Designing a nanobody against a Serratia antibiotic biosynthesis monooxygenase

This site on the antibiotic biosynthesis monooxygenase from Serratia mixes oily and charged chemistry. A pocket of aromatic and aliphatic side chains lies beside several arginines, while the neighboring surface carries glutamates and aspartates. A binder has to cover the nonpolar parts without stripping water from charges that it cannot pair.

Target sequence: MFIAIYQFSVKPGHEHAFRQAWLALTQGIYLQRGSLGSRLHRDMGGQFIGYAQWPSRVAWESAGDIQLDERYRQARERMRATLLADKTLFEMEVTDDYLQIRPFD

Starting nanobody sequence: EVQLVESGGGLVQPGGSLRLSCAASGFTLSDGYNSWVRQAPGKGLEWIGRIDDDGTTLYNPSLKSLVTISRDNSKNTLYLQMNSLRAEDTATYYCATRLSSSFVHDGKSYWGQGTTVTVSS

Here is the predicted structure of the unmutated complex.
């Protein structure tokens, strides 16, 4: 399982619009591009951090080959309009997974 | 029109070395992220590594000691050097490029048709 971590630098005052567009876009990525799911976080410095799960690095690298439906492409453009910058912070393979409901039973 | 053409494949003896080339047209390789991927017969795609727009390389940890990725920007050509080849390295080798790793970019990849490497005595 492959993990990507993103940093989003959002224009001041655009945080709500960013979150709404991110939610819409992430649904399309899950439904149409084979993502295993995502989370959005805010760090102590106020930056938004995205966590995404993928079946493999190749799936993540080639996800753009699948065209999203119009509503999701429009969400991408709305999200882009809220950003000063974005970048990929980490690209990781899962080696050991203890994210279980009962990891110590 | 973006085109990527792999070359340099063929038959090679075990323990040998081979350099594959990927010539790009319609796109400047140093504007994007350039990858090598291989597919052994009857198997899935295996990611080999990537060279980023700034020249930083990243490798599959299981292949890192066997391969080197480089780019000649003046020839707009990506290279894969492979050493100490074994039968398990028999595969079709593809180059691929995309414009950026940004989450909001299209992320569309362009792929070559592949070049076949056969490692056999």
């Amino acid at each position: 399982m492959f993990i990507a971590i993103y940093q989003f630098s959002v224009k001041p005052g655009h945080e709500h619009a960013f979150r709404q567009a991110w939610l819409a876009l992430t649904q399309g990525i899950y439904l149409q591009r084979g993502s295993l799911g995502s989370r959005l976080h805010r760090d102590m410095g106020g930056q938004f951090i995205g966590y995404a799960q993928w079946p493999s690095r190749v799936a993540w690298e080639s996800a753009g080959d699948i065209q999203l439906d119009e509503r999701y492409r429009q969400a991408r453009e709305r999200m882009r309009a809220t950003l000063l910058a974005d970048k990929t912070l980490f690209e990781m393979e899962v080696t050991d997974d203890y994210l279980q409901i009962r990891p110590f039973d | 029109e973006v085109q990527l053409v792999e070359s340099g494949g063929g038959l090679v003896q075990p323990g040998g070395s081979l350099r594959l080339s990927c010539a790009a047209s319609g796109f400047t390789l140093s504007d994007g992220y350039n990858s090598w991927v291989r597919q052994a017969p009857g198997k899935g795609l295996e990611w080999i590594g990537r060279i980023d727009d700034d020249g930083t390389t990243l490798y599959n940890p299981s292949l890192k000691s066997l391969v080197t990725i480089s780019r000649d920007n003046s020839k707009n050509t990506l290279y894969l050097q492979m050493n100490s080849l074994r039968a398990e390295d028999t595969a079709t080798y593809y180059c691929a490029t995309r414009l950026s790793s940004s989450f909001v970019h299209d992320g569309k990849s362009y792929w070559g048709q592949g070049t076949t490497v056969t490692v056999s005595s």

All structures and binding effects described here are computational predictions, with no experimental measurements behind them. Residues are numbered sequentially along each chain, not by an antibody scheme. Every swap is in the nanobody, and each mutant is compared with the working design, the best sequence up to that point.

In the starting model, F103 of the nanobody's CDR3 loop sits among target Y6, F8, W22, L25, I29 and M79. Nanobody R50 and R98 both form salt bridges with target E61, and R50 also pairs with target E91. Nanobody D106 pairs with target R33 and R76, while framework residues L45 and W47 rest against target V58.

The mutant R98S/S101T/S102G/F103Y is a far poorer predicted binder. It cannot be placed on the target with confidence, so its contacts are unknown. The swaps remove the side chains that bond to target E61 and D86 and add a hydroxyl to the ring that occupies the nonpolar pocket. Any of these could be costly, and their effects cannot be separated.

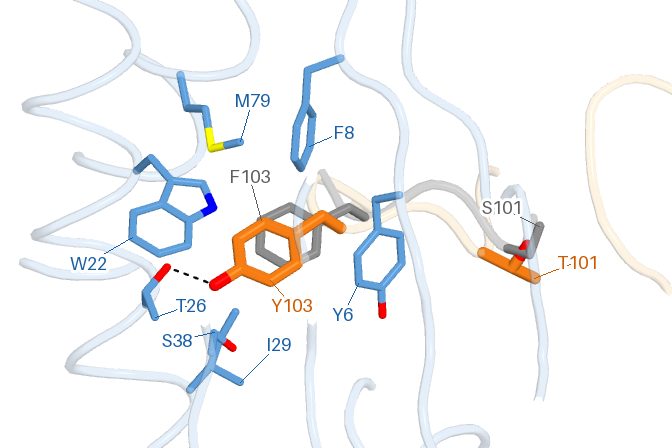
F103Y and S101T, with old side chains in gray, new ones in orange, and target residues including Y6, F8, W22 and M79 in blue. Here and below, any dashes link polar atoms that lie close in one sampled model; the text follows the consensus of the predictions, so the two can differ.

V104L leaves predicted binding about the same and is not kept. In CDR3, valine touches target M79 and L83, whereas the longer leucine lies against R76, M79 and R80. Nanobody S35 gains a hydrogen bond to target E61, but nanobody D106 loses its salt bridge to target R76, so the changes may roughly cancel.

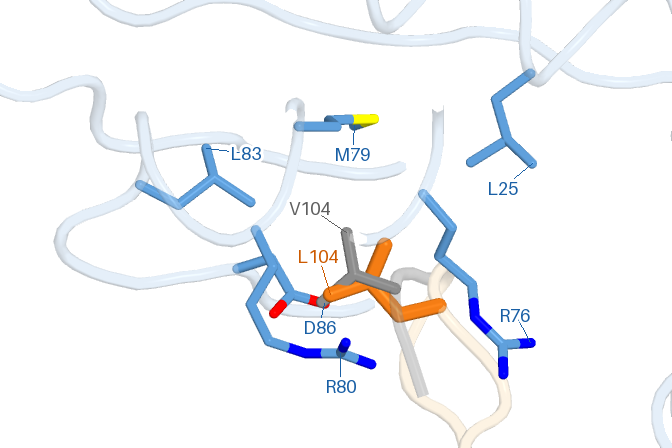
V104L among target R76, M79, R80 and L83.

R98Y is predicted to destabilize the complex greatly. Arginine at this CDR3 position pairs with target E61, and the tyrosine mutant has no reliable binding mode. A neutral ring cannot balance a carboxylate's charge, which suggests that the salt bridge helps anchor the loop.

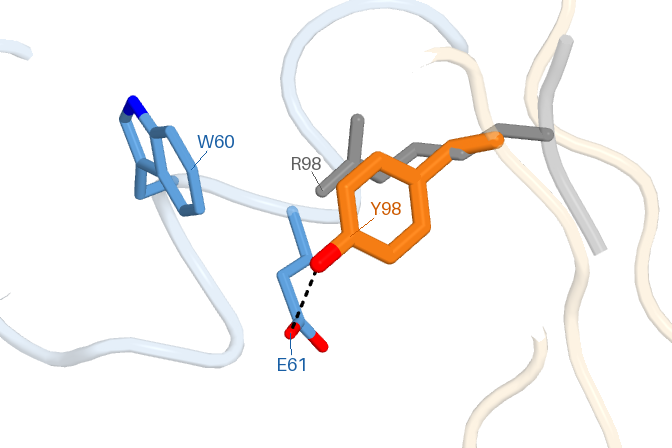
R98Y beside target W60 and E61.

D31S/T57L/L99Y/H105F, spread over all three CDRs, gives a predicted loss. The first three positions have no stable contact with the target, and H105 only grazes target R76 and R80. The mutant's placement is uncertain, and the original contacts do not explain why.

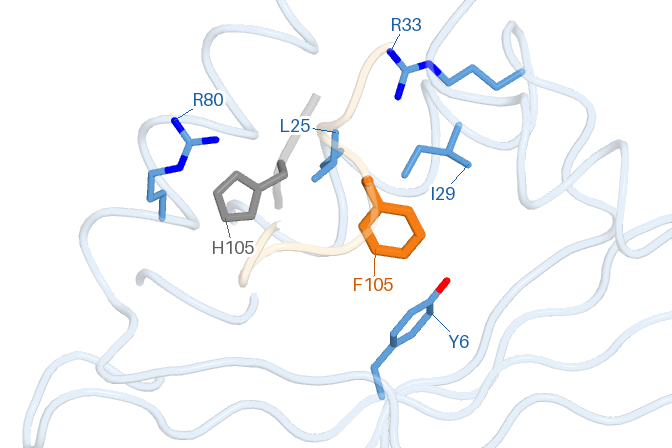
H105F, laid onto the earlier design's pose, with target Y6, L25, I29, R33 and R80.

With L58A/S101Y, the predicted loss is large. L58 in CDR2 lightly touches target R57 and E91, and S101 in CDR3 bonds through its backbone to target T88. No dependable model of the mutant complex emerges. Tyrosine may be too bulky at 101, although the shortened side chain at 58 could also contribute.

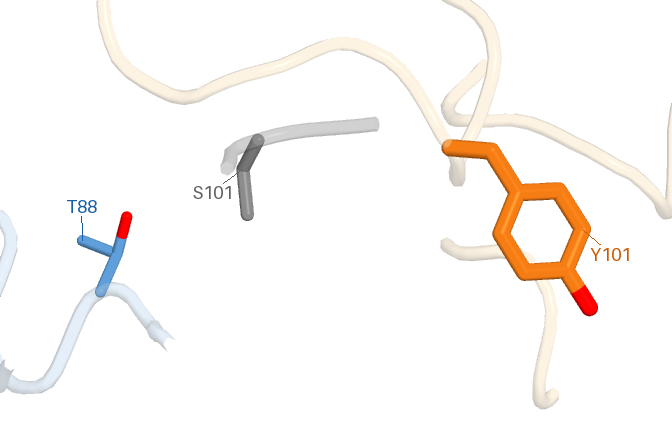
S101Y, laid onto the earlier design's pose, near target T88.

L99Y alone makes a much poorer predicted binder. The leucine has no lasting target contact, yet replacing it leaves the nanobody without a convincing placement. One possibility is that a rigid aromatic ring here disturbs the shape of CDR3, and with it the neighbors that do reach the target.

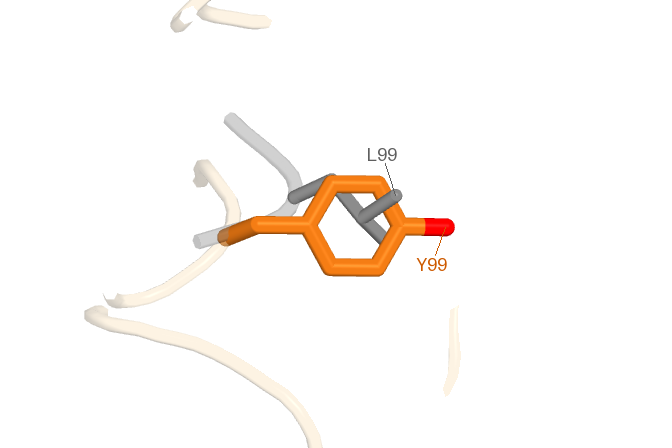
L99Y, with no target residue close enough to be drawn.

S101L/V104L is predicted to stabilize the complex and becomes the working design. L101 keeps the backbone hydrogen bond to target T88 and adds packing against target W60. L104 retains valine's contacts with target M79 and L83 and also reaches R80, through both packing and a backbone hydrogen bond. Nanobody S35, W47 and R98 each gain a hydrogen bond to target E61. Since V104L alone is neutral, the benefit probably comes from placing leucine against the tryptophan ring, or from the two swaps acting together.

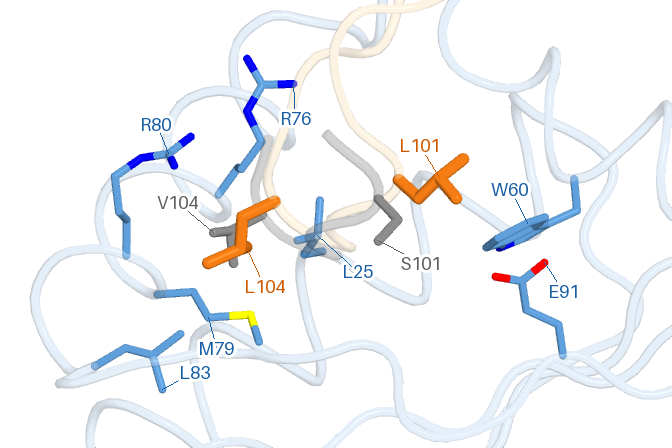
S101L and V104L with target residues including W60, M79, R80 and L83.

L99K brings a predicted gain and is carried forward. Like leucine, lysine makes no persistent target contact. Elsewhere, nanobody F103, L104 and W111 lose their respective contacts with target W22, L83 and D65, so the contacts do not account for the gain. A flexible, charged side chain may suit this part of the loop better than leucine or tyrosine does.

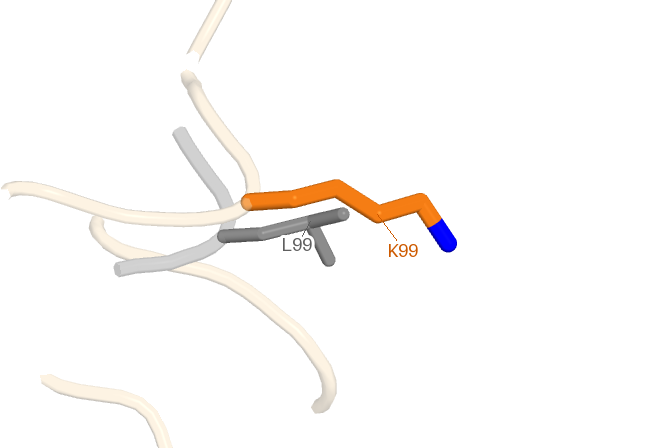
L99K, with no target residue near enough to appear.

D52N/T56S/H105S/G107V is a better predicted binder, and all four swaps enter the working design. The CDR2 positions 52 and 56 have no consistent target contact before or after. Position 105 trades a faint touch on target R76 and R80 for one on R33, while 107 still skims target G64 and D65. The clearer changes are nearby: S102 gains a hydrogen bond to target D86, F103 regains target W22, and L104 gains packing against target R80. The swaps may help seat CDR3 indirectly, but none can be credited individually.

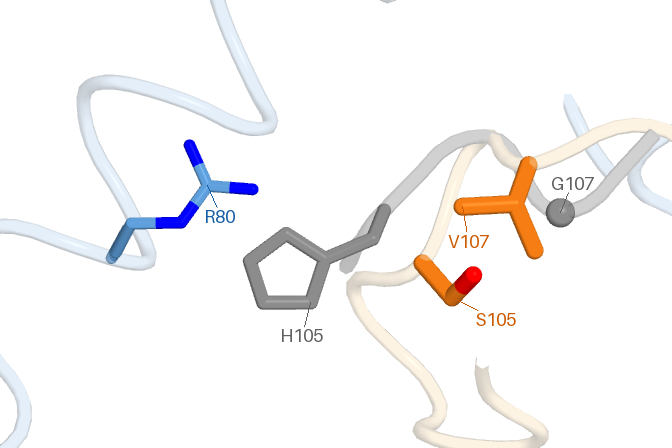
H105S and G107V with target R80.

R98N/L104F/S105E/S109Y is predicted to destabilize the complex. N98 keeps a hydrogen bond to the backbone of target E61 but gives up arginine's salt bridge, its packing there and its bond to target S62. F104 extends to target L83 and D86, Y109 lies against target E61, S62 and D65, and E105 stays peripheral. Meanwhile, nanobody F103 loses target W22 and I29. The added aromatic surface apparently fails to make up for the lost charge pair and the looser fit in the pocket.

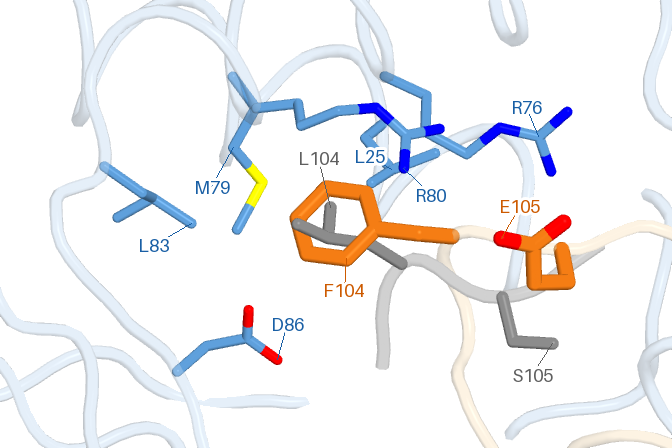
L104F and S105E with target R76, M79, R80, L83 and D86.

L101R produces a large predicted loss. Leucine in the working design rests on target W60 and E61. Arginine leaves both, forming a salt bridge with target E91 and a backbone hydrogen bond to T88. Nanobody R98 and S109 also lose hydrogen bonds to target S62 and D65, respectively. Nonpolar packing seems to be worth more here than a new ion pair, which must pay the cost of shedding water.

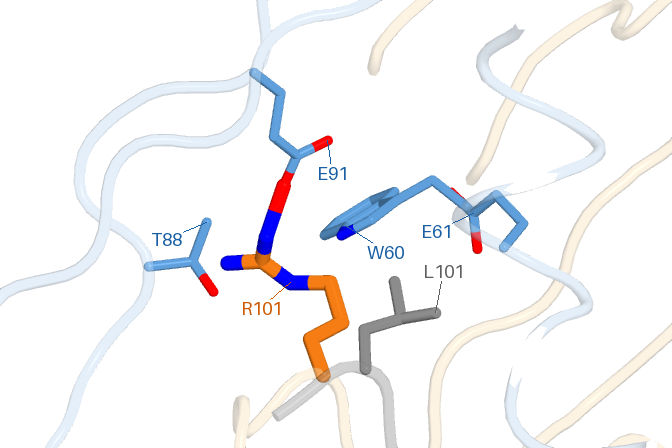
L101R among target W60, E61, T88 and E91.

The K108H mutant is a poorer predicted binder. Lysine in CDR3 only brushes target G64 and D65, whereas histidine packs against D65, and nanobody R98 loses its bond to target S62. Histidine is mostly uncharged at neutral pH, so the closer contact may come at the expense of lysine's longer-range attraction to the aspartate.

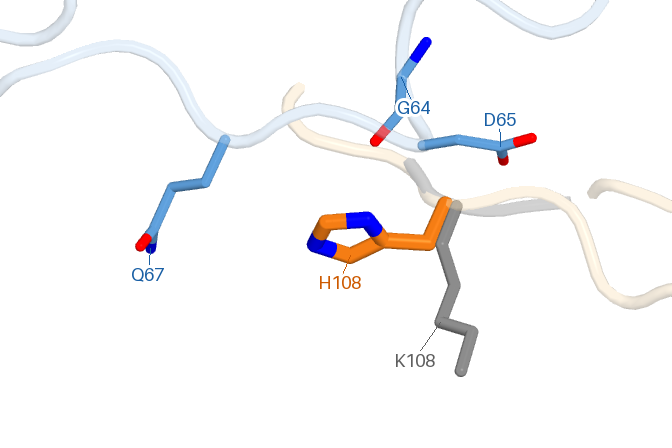
K108H near target G64, D65 and Q67.

L101F/F103W/S105Y/V107G is predicted to destabilize the complex severely. F101 touches target W60 and E61, as leucine does. W103 forms hydrogen bonds to target Y6 and R33 but lacks phenylalanine's contact with W22. Y105 leans on target R80, and G107 makes a backbone bond with target G64. However, nanobody L104 no longer packs against target R76 or R80, and nanobody S102 loses target D86. Three larger rings may crowd the loop, though no single swap is isolated.

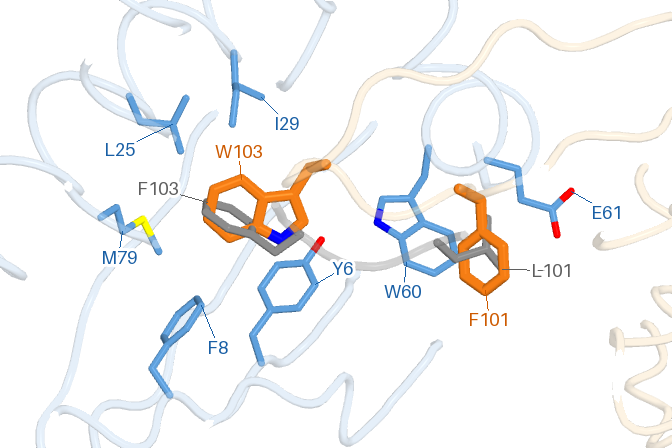
F103W and L101F with target residues including Y6, F8, I29, W60 and E61.

R98K/S105G comes out as a predicted loss. Although lysine keeps the positive charge, it holds only the hydrogen bond to the backbone of target E61, without the salt bridge or the bond to target S62. G105 drops serine's slight contact with target R33. Nanobody L101 and F103 gain backbone hydrogen bonds but lose packing on target E61 and W22, respectively. Arginine's broad guanidinium group may matter beyond its charge, though glycine could also loosen the loop.

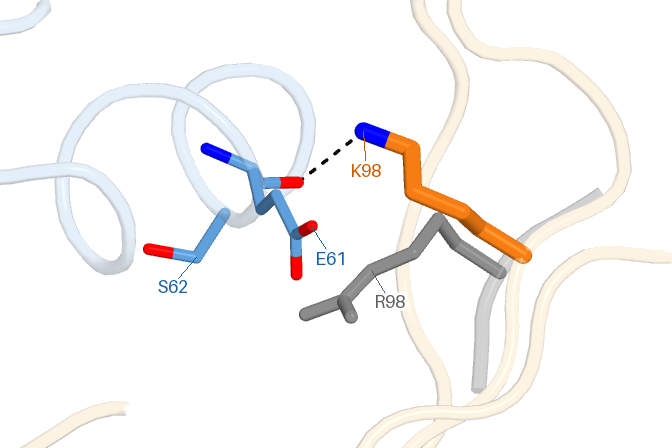
R98K beside target E61 and S62.

L101R/L104V is a far poorer predicted binder. This time R101 lies against target W60 and bonds to its backbone, but lacks leucine's contact with E61. V104 picks up target L83 while losing R76 and the backbone bond to R80. Nanobody S35 and W47 also lose their hydrogen bonds to target E61. The large predicted loss with L101R alone makes arginine the likelier cause.

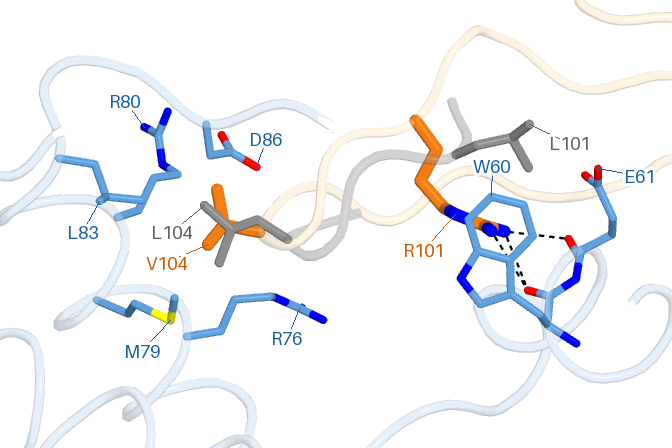
L104V and L101R with target residues including W60, E61, M79, R80 and L83.

A large predicted loss accompanies... 

L58Y/R98V/L101A/S102R gives a steep predicted loss. The mutant has no trustworthy docked structure, so only the original contacts offer clues. Besides altering the peripheral L58, it removes the arginine that holds target E61 and S62, trims the leucine on target W60, and replaces the small serine bonded to target D86 with a long cation. Several supports for CDR3 probably go at once.

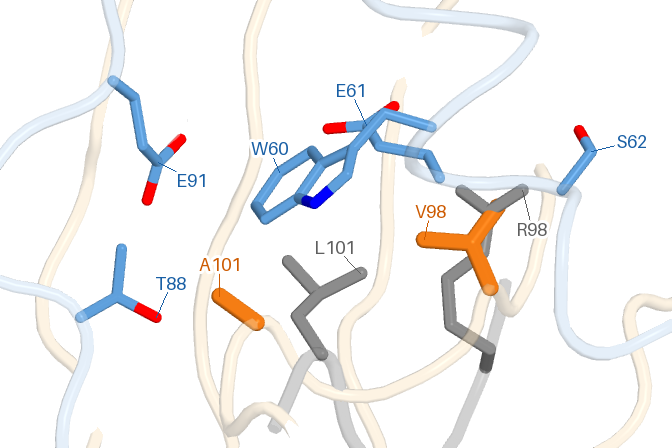
L101A and R98V with target W60, E61, S62, T88 and E91.

R50K is predicted to destabilize the complex strongly. Arginine in CDR2 bridges target E61 and E91, whereas lysine pairs only with E91 and still sits near the like charge of target R57. Nanobody W47, R98 and L101 also lose contacts with target V58, S62 and E61, respectively. Because the charge is unchanged, this single swap points to arginine's reach and its ability to engage two carboxylates together.

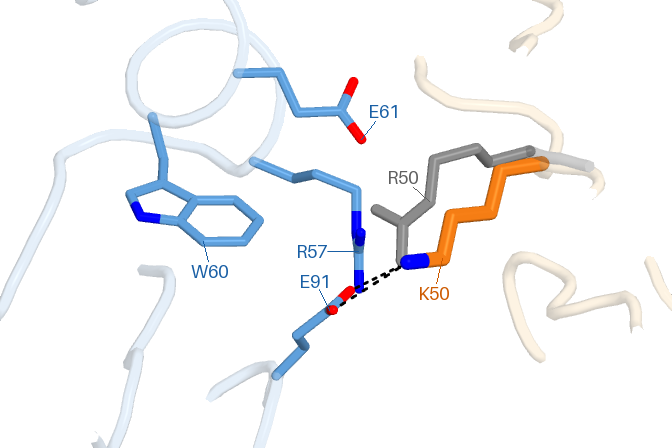
R50K among target R57, W60, E61 and E91.

L58Y/R98Y/K108M/S109N makes a much poorer predicted binder. Y98 rests against target E61 without arginine's salt bridge or hydrogen bonds. Y58 has no regular target contact, and M108 remains at the edge of target G64 and D65. N109 bonds to target D65 and the E61 backbone, and nanobody W111 gains a bond to D65. These neutral bonds seem insufficient to replace two positive charges beside an acidic surface, in keeping with the result for R98Y alone.

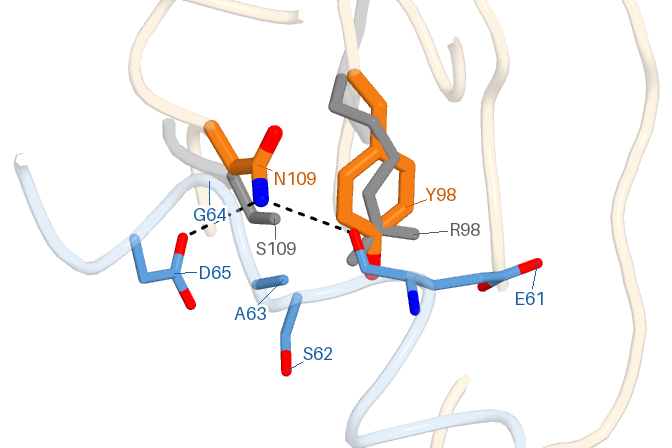
S109N and R98Y along target E61, S62, A63, G64 and D65.

For S109R, the predicted loss is large. Serine in CDR3 bonds to target D65 through both backbone and side chain. Arginine keeps the backbone bond and turns toward target E61 and S62, forming a salt bridge and a hydrogen bond, while nanobody W47 loses its contacts with target V58 and E61. Since nanobody R50 and R98 already pair with that glutamate, a third arginine may crowd the arrangement.

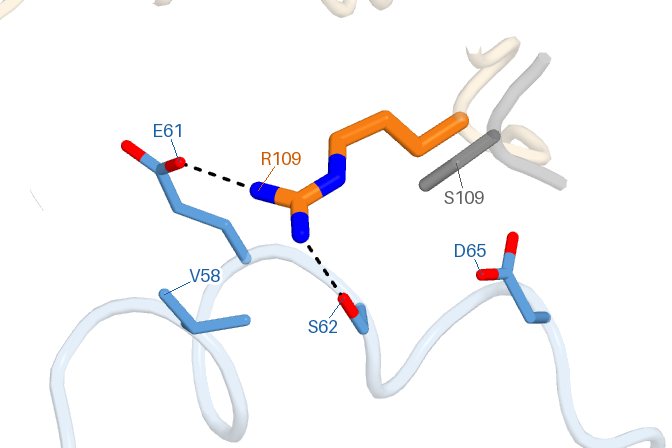
S109R with target V58, E61, S62 and D65.

The best design overall carries D52N/T56S/L99K/S101L/V104L/H105S/G107V. It is a far better predicted binder than the starting nanobody, and its interface is modelled with confidence.

Final sequence: EVQLVESGGGLVQPGGSLRLSCAASGFTLSDGYNSWVRQAPGKGLEWIGRINDDGSTLYNPSLKSLVTISRDNSKNTLYLQMNSLRAEDTATYYCATRKSLSFLSDVKSYWGQGTTVTVSS

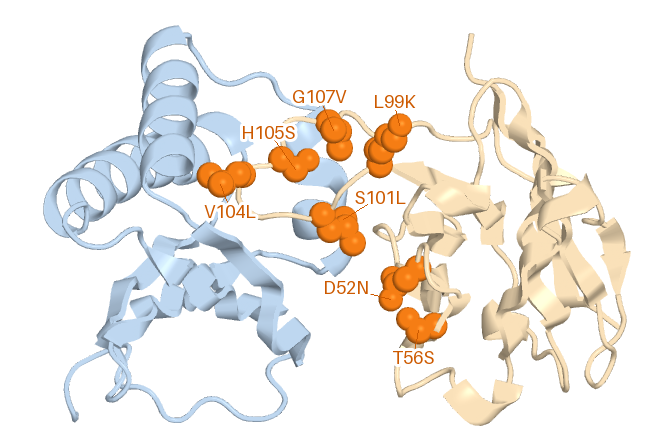
The whole final complex, with the target in pale blue, the nanobody in pale orange, and side chains that differ from the start as orange spheres.

The predictions favor a binder that holds target E61 with arginines at 50 and 98, which also reach target E91 and S62, respectively. Lysine is a poor substitute at 50, and every mutant that replaces R98 is a predicted loss, although only tyrosine is tested there alone. Nanobody S35 and W47 add hydrogen bonds to the same glutamate, and framework V37, L45, W47 and W111 cover target V58.

In CDR3, the favored pattern is leucine at 101 against target W60, phenylalanine at 103 in the nonpolar pocket, and an aliphatic residue at 104 beside target M79 and R80. Support for phenylalanine is indirect, since its replacements always come with other swaps. Around this core, serines at 102 and 109 bond to target D86 and D65, and D106 pairs with target R33 and R76. Lysine is preferred at 99 and 108 despite making little or no direct contact.

The predictions argue against tyrosine at 98 or 99, arginine at 101 or 109, and histidine at 108. On this target, an extra salt bridge or a larger contact surface is not expected to help if it displaces the packing and charge pairs already in place.